Client: The target is a universal stress protein from Pseudomonadota: MKILLAVDGSKAAQAATKLAAQMAKALAAPPTLVLMHSDAPLMRRVAAELGLDATRKYHEGNSNLALKPSRAVLKRAGVAFEEKTTVGDPAESITKAAKAGKFDLVIMGSHGRTALSSVLLGSVANKVLSQSTVPVLVVR

The starting nanobody is: QVQLVESGGGLVQPGRSLRLSCAASGYDSIIVLMAWYRQAPGKQRELVASIFRDGSANYADSVKGRFTISRDNGKNTVYLQMNSLKPEDTAVYYCNVIAQDYWGQGTQVTVSS

The two are predicted to dock like this:
């Protein structure tokens, strides 16, 4: 079984990570778990002003911050995982990665870092659900 | 809510110095990259300097050796020490959190005899 766990450092993403760890430990055979973050691209003008090296460092910094809480959860649970980072629209990147990697399941939080708790479902989760041909588990 | 408040501008003679400050508030996460921009009358806003959380800084060629960017990560505050000011440095100076389209009111710097 191959699971794509998409995270952004939010509380909901941490909840999704905890559920993924529980599932990995409950399965008879350990799943292949890929921990993924997609950082939204900079506007072309902003990237040009920064230059290539600074733009790369910026995206790496964002991804490391987003992945850090989920790494800690998975390591503490003793769950093996691979990492994947991309720069691109998060919903498109998640959907494309799930299909291209022949994943059986996508796990993600219901809300991102900027989503208000009063909203039923964040924009990325909404778009992934509408676009994905792979089953999606959204964690509250 | 996110706010950027610039201060420290003023009218100074050529060759003098100013220190600009900008406090970023309303952020509940770490700011990876902070920057100073400036906009002179009739010109587009241009990047002056940027600084990563680890202190790595980059400068526009026109200000290298004269300006120094620094930051206080604990206060989410960015500074611009502007030495050897020239009339061409006259502009409204803005701080910015890179990749966010939030702009404060800016602080006017005028370098004139």
């Amino acid at each position: 079984m191959k699971i794509l766990l998409a995270v952004d450092g939010s509380k909901a993403a941490q909840a999704a990570t905890k559920l993924a760890a529980q599932m990995a430990k409950a399965l008879a055979a350990p799943p292949t778990l890929v921990l993924m973050h997609s950082d939204a691209p900079l506007m072309r003008r902003v990237a040009a002003e920064l230059g290539l090296d600074a733009t790369r460092k910026y995206h790496e910094g964002n991804s490391n911050l987003a992945l850090k809480p989920s790494r800690a959860v998975l390591k503490r649970a003793g769950v093996a995982f691979e990492e994947k980072t991309t720069v691109g629209d998060p919903a498109e990147s998640i959907t494309k990665a799930a299909k291209a990697g022949k994943f059986d399941l996508v796990i993600m939080g219901s809300h991102g870092r900027t989503a208000l708790s009063s909203v039923l479902l964040g924009s990325v989760a909404n778009k992934v659900l509408s676009q994905s041909t792979v089953p999606v588990l959204v964690v509250r | 809510q996110v706010q950027l408040v610039e201060s420290g501008g003023g009218l100074v003679q050529p060759g003098r110095s100013l220190r600009l400050s900008c406090a970023a508030s309303g952020y509940d996460s770490i700011i990876v990259l902070m920057a100073w921009y400036r906009q002179a009358p009739g010109k587009q806003r241009e990047l002056v300097a940027s600084i990563f959380r680890d202190g790595s800084a980059n400068y526009a060629d026109s200000v290298k050796g004269r300006f120094t960017i620094s930051r206080d990560n604990g206060k989410n505050t960015v500074y611009l020490q502007m030495n050897s000011l020239k009339p061409e440095d006259t502009a409204v100076y803005y701080c910015n959190v890179i990749a966010q389209d939030y702009w404060g009111q800016g602080t006017q710097v005028t370098v004139s005899s």

Where does it sit?

Consultant: On a mostly helical site, where target L50, A54, Y58, G61 and L65 offer a packing surface, with charged R45, E49, K57 and R113 also in reach. Numbering is sequential along each chain, not an antibody scheme. All structures and binding changes here are computational predictions, not observations.

Client: Binder F52, in CDR2, rests against target A54, K57 and Y58. What does F52L do?

Consultant: Predicted affinity is far lower, and the mutant has no reliable placement. Leucine probably cannot replace the ring's broad face against the helix.

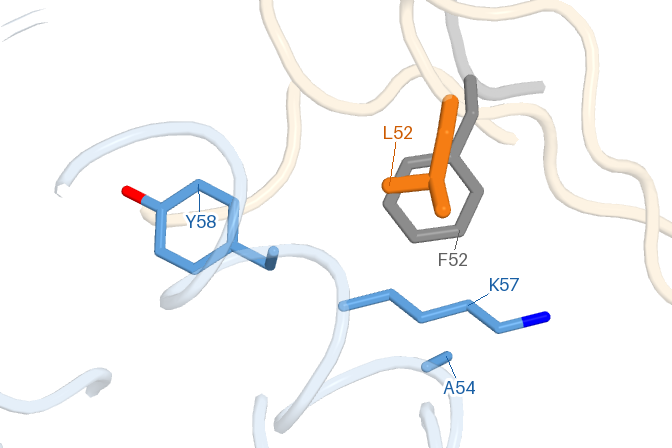
F52L beside target A54, K57 and Y58, with the old side chain gray, the new one orange and target residues blue. In every panel, a dashed line is a polar contact in that particular model; the discussion ignores those that don't recur across predictions.

Client: And F52Y, at the same patch?

Consultant: It is far inferior by the score, again with an uncertain pose. Tyrosine adds only a hydroxyl, so the spot may lack room or a partner for that polar group.

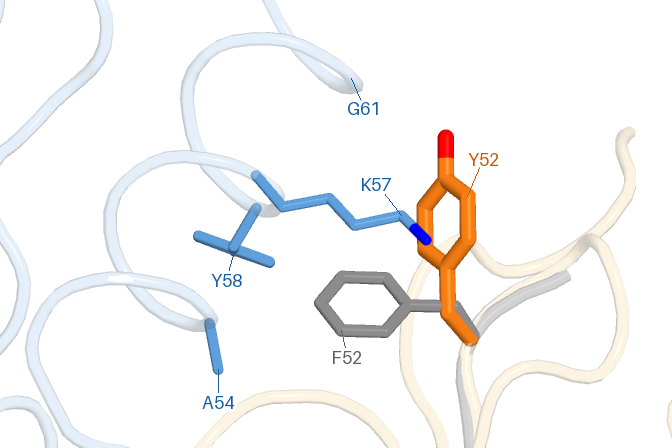
F52Y laid onto the template's pose, with target A54, K57, Y58 and G61.

Client: Binder N58, also in CDR2, just grazes target A54. What about N58L?

Consultant: The modelled interaction gets stronger, and this mutant becomes the template, the design that later substitutions build on. Leucine lightly brushes target L50 and A54, nonpolar neighbours that likely suit it better than an amide.

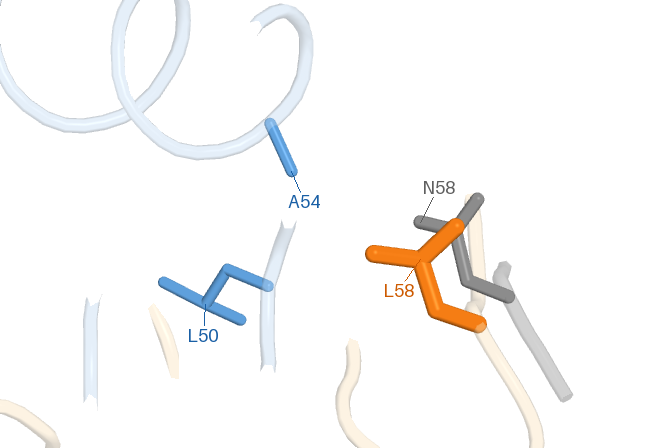
N58L with target L50 and A54.

Client: Binder L33, in CDR1, lies against target L50 and Y58. How does L33A fare?

Consultant: Predicted affinity is much lower, and no dependable pose emerges. A lone methyl probably leaves a gap in the hydrophobic packing.

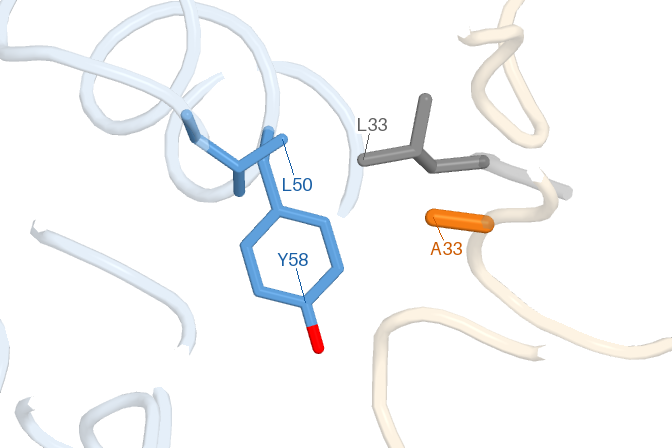
L33A with target L50 and Y58.

Client: In the template, A99 of CDR3 skims target L42 and Y58. What happens with A99G?

Consultant: It is far superior by the score and becomes the template. Glycine skims the same residues, but binder I98 now packs against target L42, and binder Q44 hydrogen-bonds to target R45. Losing the methyl may give the loop room or flexibility to settle.

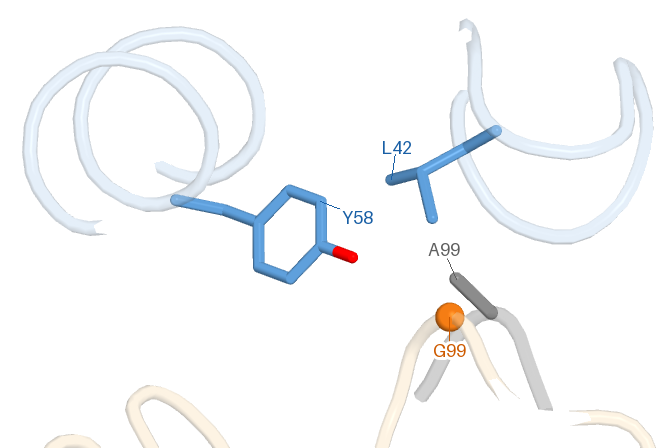
A99G with target L42 and Y58.

Client: Binder S29 hydrogen-bonds to target R113, and L33 meets target L50 and Y58. What about S29I with L33F?

Consultant: The modelled interaction gets much weaker, with no trustworthy placement. Isoleucine lacks the hydroxyl, and phenylalanine may crowd the helix, but their effects cannot be separated here.

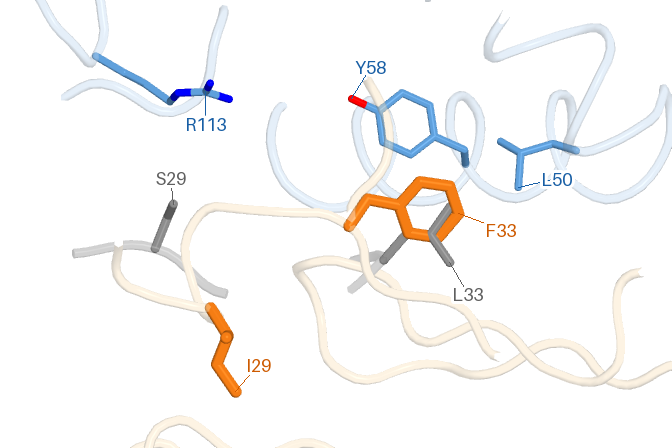
S29I and L33F with target L50, Y58 and R113.

Client: Binder D28, in CDR1, has no lasting target contact. What does D28T do?

Consultant: Predicted affinity is far lower. Threonine finds no steady partner either, and hydrogen bonds disappear between binder Q44 and target R45 and, through the backbone, between binder I98 and target Y58. Local contacts do not explain this.

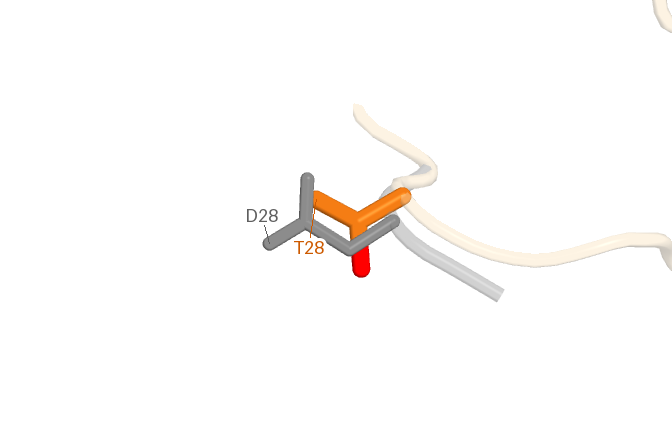
D28T, with no target residue close enough to draw.

Client: In CDR2, R53 has no regular partner, while S56 hydrogen-bonds to target K57. What about R53Y with S56D?

Consultant: Predicted affinity is higher, and both substitutions enter the template. Binder D56 forms a salt bridge with target K57, Y53 stays unengaged, and Q44 loses its bond to target R45. Pairing with the lysine or removing a positive charge could help, but neither substitution is isolated.

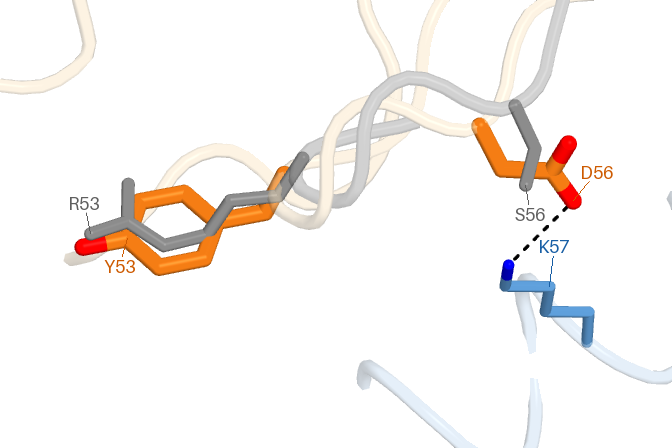
R53Y and S56D with target K57.

Client: Binder I30, in CDR1, leans on target L65. How does I30F compare?

Consultant: It is inferior by the score. The ring still meets L65, and a backbone hydrogen bond to target R113 appears, so the contacts offer no clear cause. Isoleucine may simply fit better.

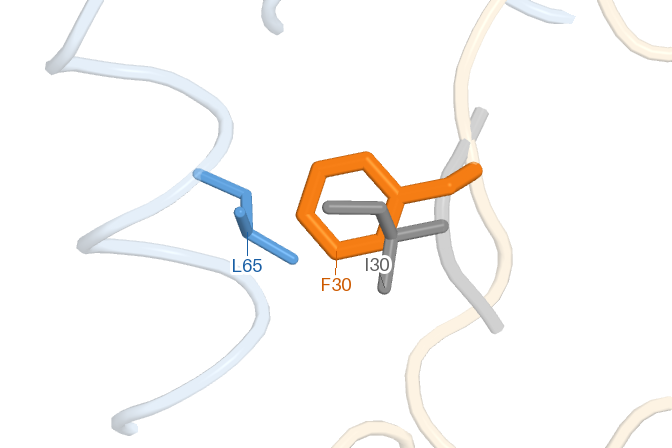
I30F with target L65.

Client: Binder D28 now grazes target R113, and D56 pairs with target K57. What about D28T with D56S?

Consultant: Predicted affinity is about the same, so the template stays. Binder T28 has no stable contact, S56 hydrogen-bonds to K57, and Y37 loses its hydrogen bond to target E49. The salt bridge at position 56 seems dispensable when a hydrogen bond replaces it.

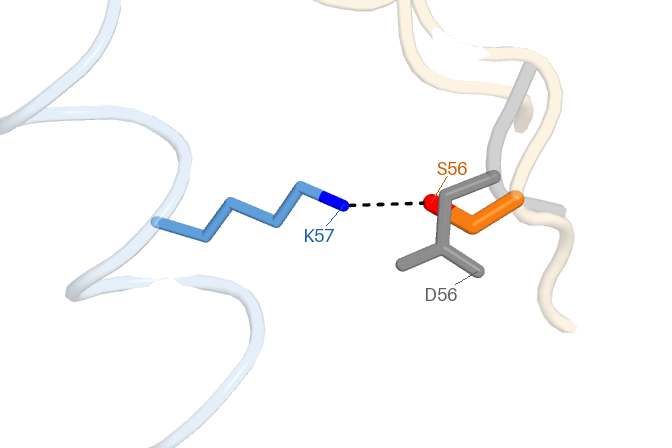
D56S with target K57.

Client: And D28W with L33F, changing the binder residue near target R113 and the one against target L50 and Y58?

Consultant: The modelled interaction gets far weaker. Binder W28 finds no steady partner, while F33 keeps the leucine's neighbours. Binder V32 replaces I30 against target L65, and I98 loses target L42 and V46. Added bulk may shift the nanobody, though either substitution could be responsible.

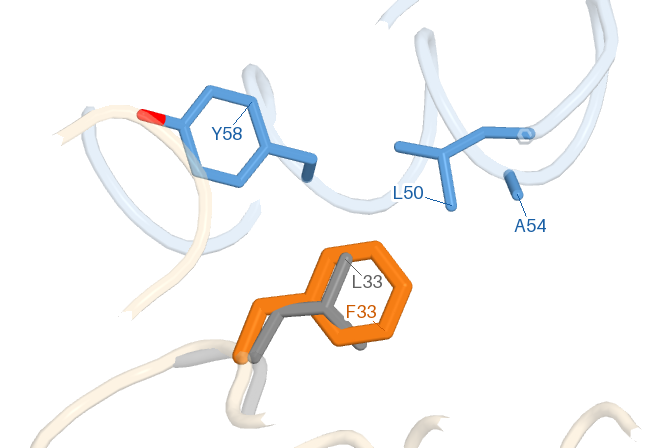
L33F with target L50, A54 and Y58.

Client: Binder S50, in CDR2, lightly touches target L50, as G99 does target L42 and Y58. What comes of S50T with G99N?

Consultant: The mutant is far inferior by the score. Binder T50 packs against L50, and N99 meets L42 and hydrogen-bonds to the backbone of target P41 and M43. However, binder I98 loses L42. Asparagine may displace it, although the threonine's share is unknown.

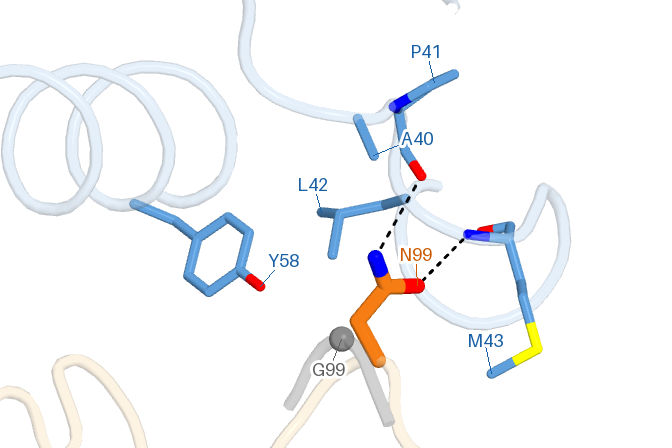
G99N with target A40, P41, L42, M43 and Y58.

Client: What about D28T alone on the present template, where the aspartate skims target R113?

Consultant: The modelled interaction is essentially unchanged, and the template is kept. Threonine makes no persistent contact. The same substitution is costly on the earlier template, so its effect seems to depend on context.

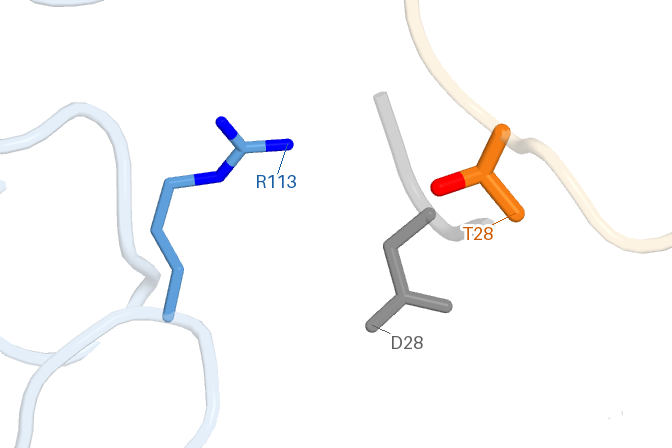
D28T with target R113.

Client: Binder G99 has only glancing contact with target L42 and Y58. What does G99R do?

Consultant: Predicted affinity is lower. Yet arginine forms a salt bridge with target D39, packs against target A40 and Y58, and hydrogen-bonds to Y58 and the A40 backbone. Binder V32 also gains target L65. These gains perhaps fail to repay the cost of ordering and desolvating a long side chain, or of losing glycine's flexibility.

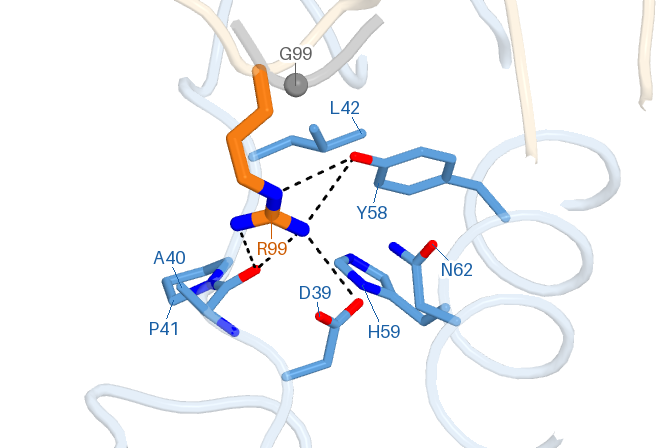
G99R with target D39, A40, P41, L42, Y58, H59 and N62.

Client: Binder L33 sits on target L50 and Y58, and D56 bridges to target K57. How about L33F with D56Y?

Consultant: The modelled interaction gets much weaker. Binder F33 retains those partners, Y56 merely packs against K57, and I98 loses target L42, V46 and the backbone bond with Y58. I98 also loses its packing in the D28W and L33F mutant, which suggests, without proving, that the ring at 33 unseats CDR3.

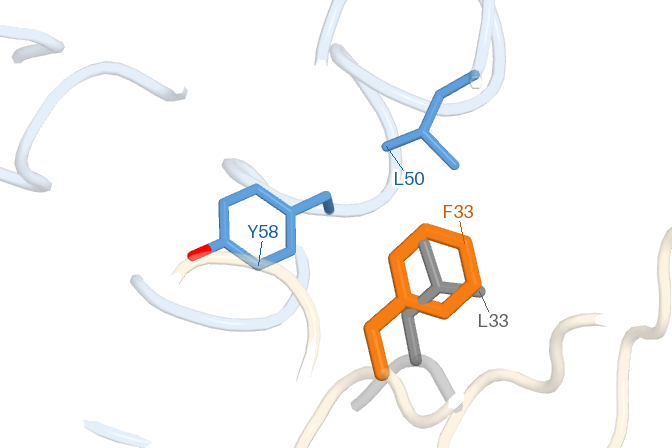
L33F with target L50 and Y58.

Client: Binder V32, in CDR1, nestles against target Y58, G61 and N62. What about V32Y?

Consultant: It is inferior by the score. Tyrosine keeps Y58 and G61 but trades N62 for target L65. Compact valine probably fits better where G61 lets the binder approach the helix closely.

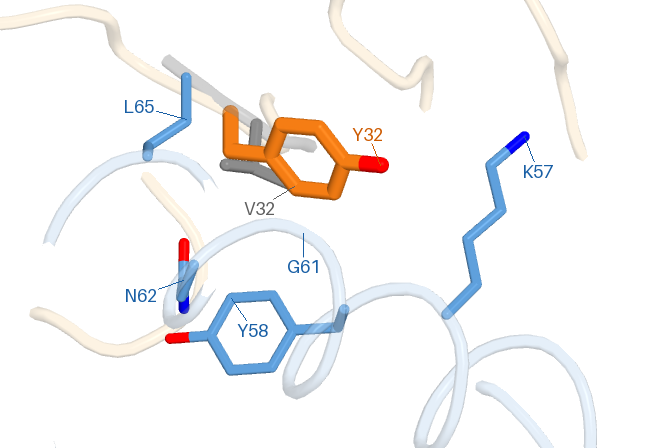
V32Y with target K57, Y58, G61, N62 and L65.

Client: Binder D54, in CDR2, has a salt bridge with target K57. What does D54Y do?

Consultant: Predicted affinity is lower. Tyrosine makes no sustained contact, so the likely cause is a lost charge pair with nothing in return.

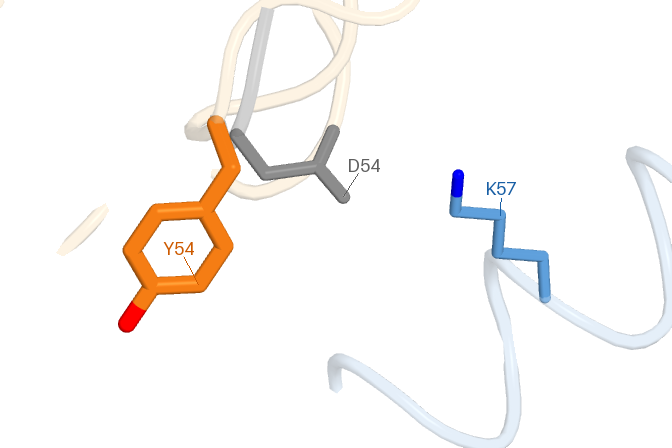
D54Y with target K57.

Client: Which design comes out best overall?

Consultant: The template carrying R53Y, S56D, N58L and A99G. Its predicted affinity is far higher than the starting design's, and its interface is modelled with confidence.

Its sequence is: QVQLVESGGGLVQPGRSLRLSCAASGYDSIIVLMAWYRQAPGKQRELVASIFYDGDALYADSVKGRFTISRDNGKNTVYLQMNSLKPEDTAVYYCNVIGQDYWGQGTQVTVSS

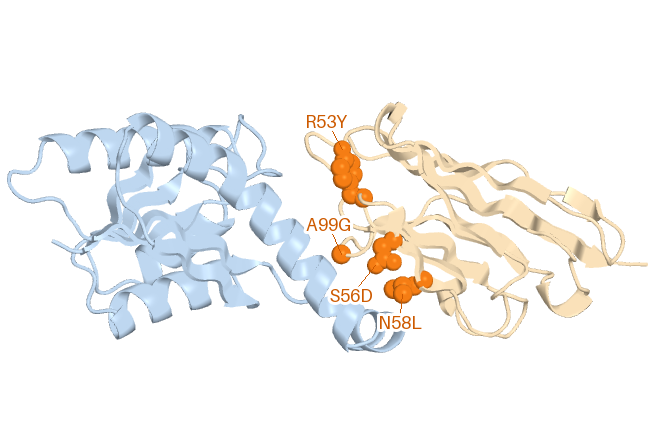
The whole final complex, with the target pale blue, the binder pale orange and side chains that differ from the start as orange spheres.

Client: What does this target want from a binder?

Consultant: The predictions favor closely fitted nonpolar packing around target Y58. On the binder, that means phenylalanine at 52, leucine at 33, compact valine at 32 and isoleucine at 30, with leucine at 58 on the edge. Glycine is favored at 99, apparently letting binder I98 settle against target L42, V46 and Y58.

Facing target K57, they favor aspartate at 54 and either aspartate or serine at 56. The best design also keeps hydrogen bonds from binder S29 to target R113 and Y37 to target E49, binder L47 against E49, and a backbone bond between the two chains' R45 residues, though no mutant tests these alone.

They disfavor shrinking 33, leucine or tyrosine at 52, aromatics at 30, 32, 54 and probably 33, and larger residues at 99, even when those add contacts.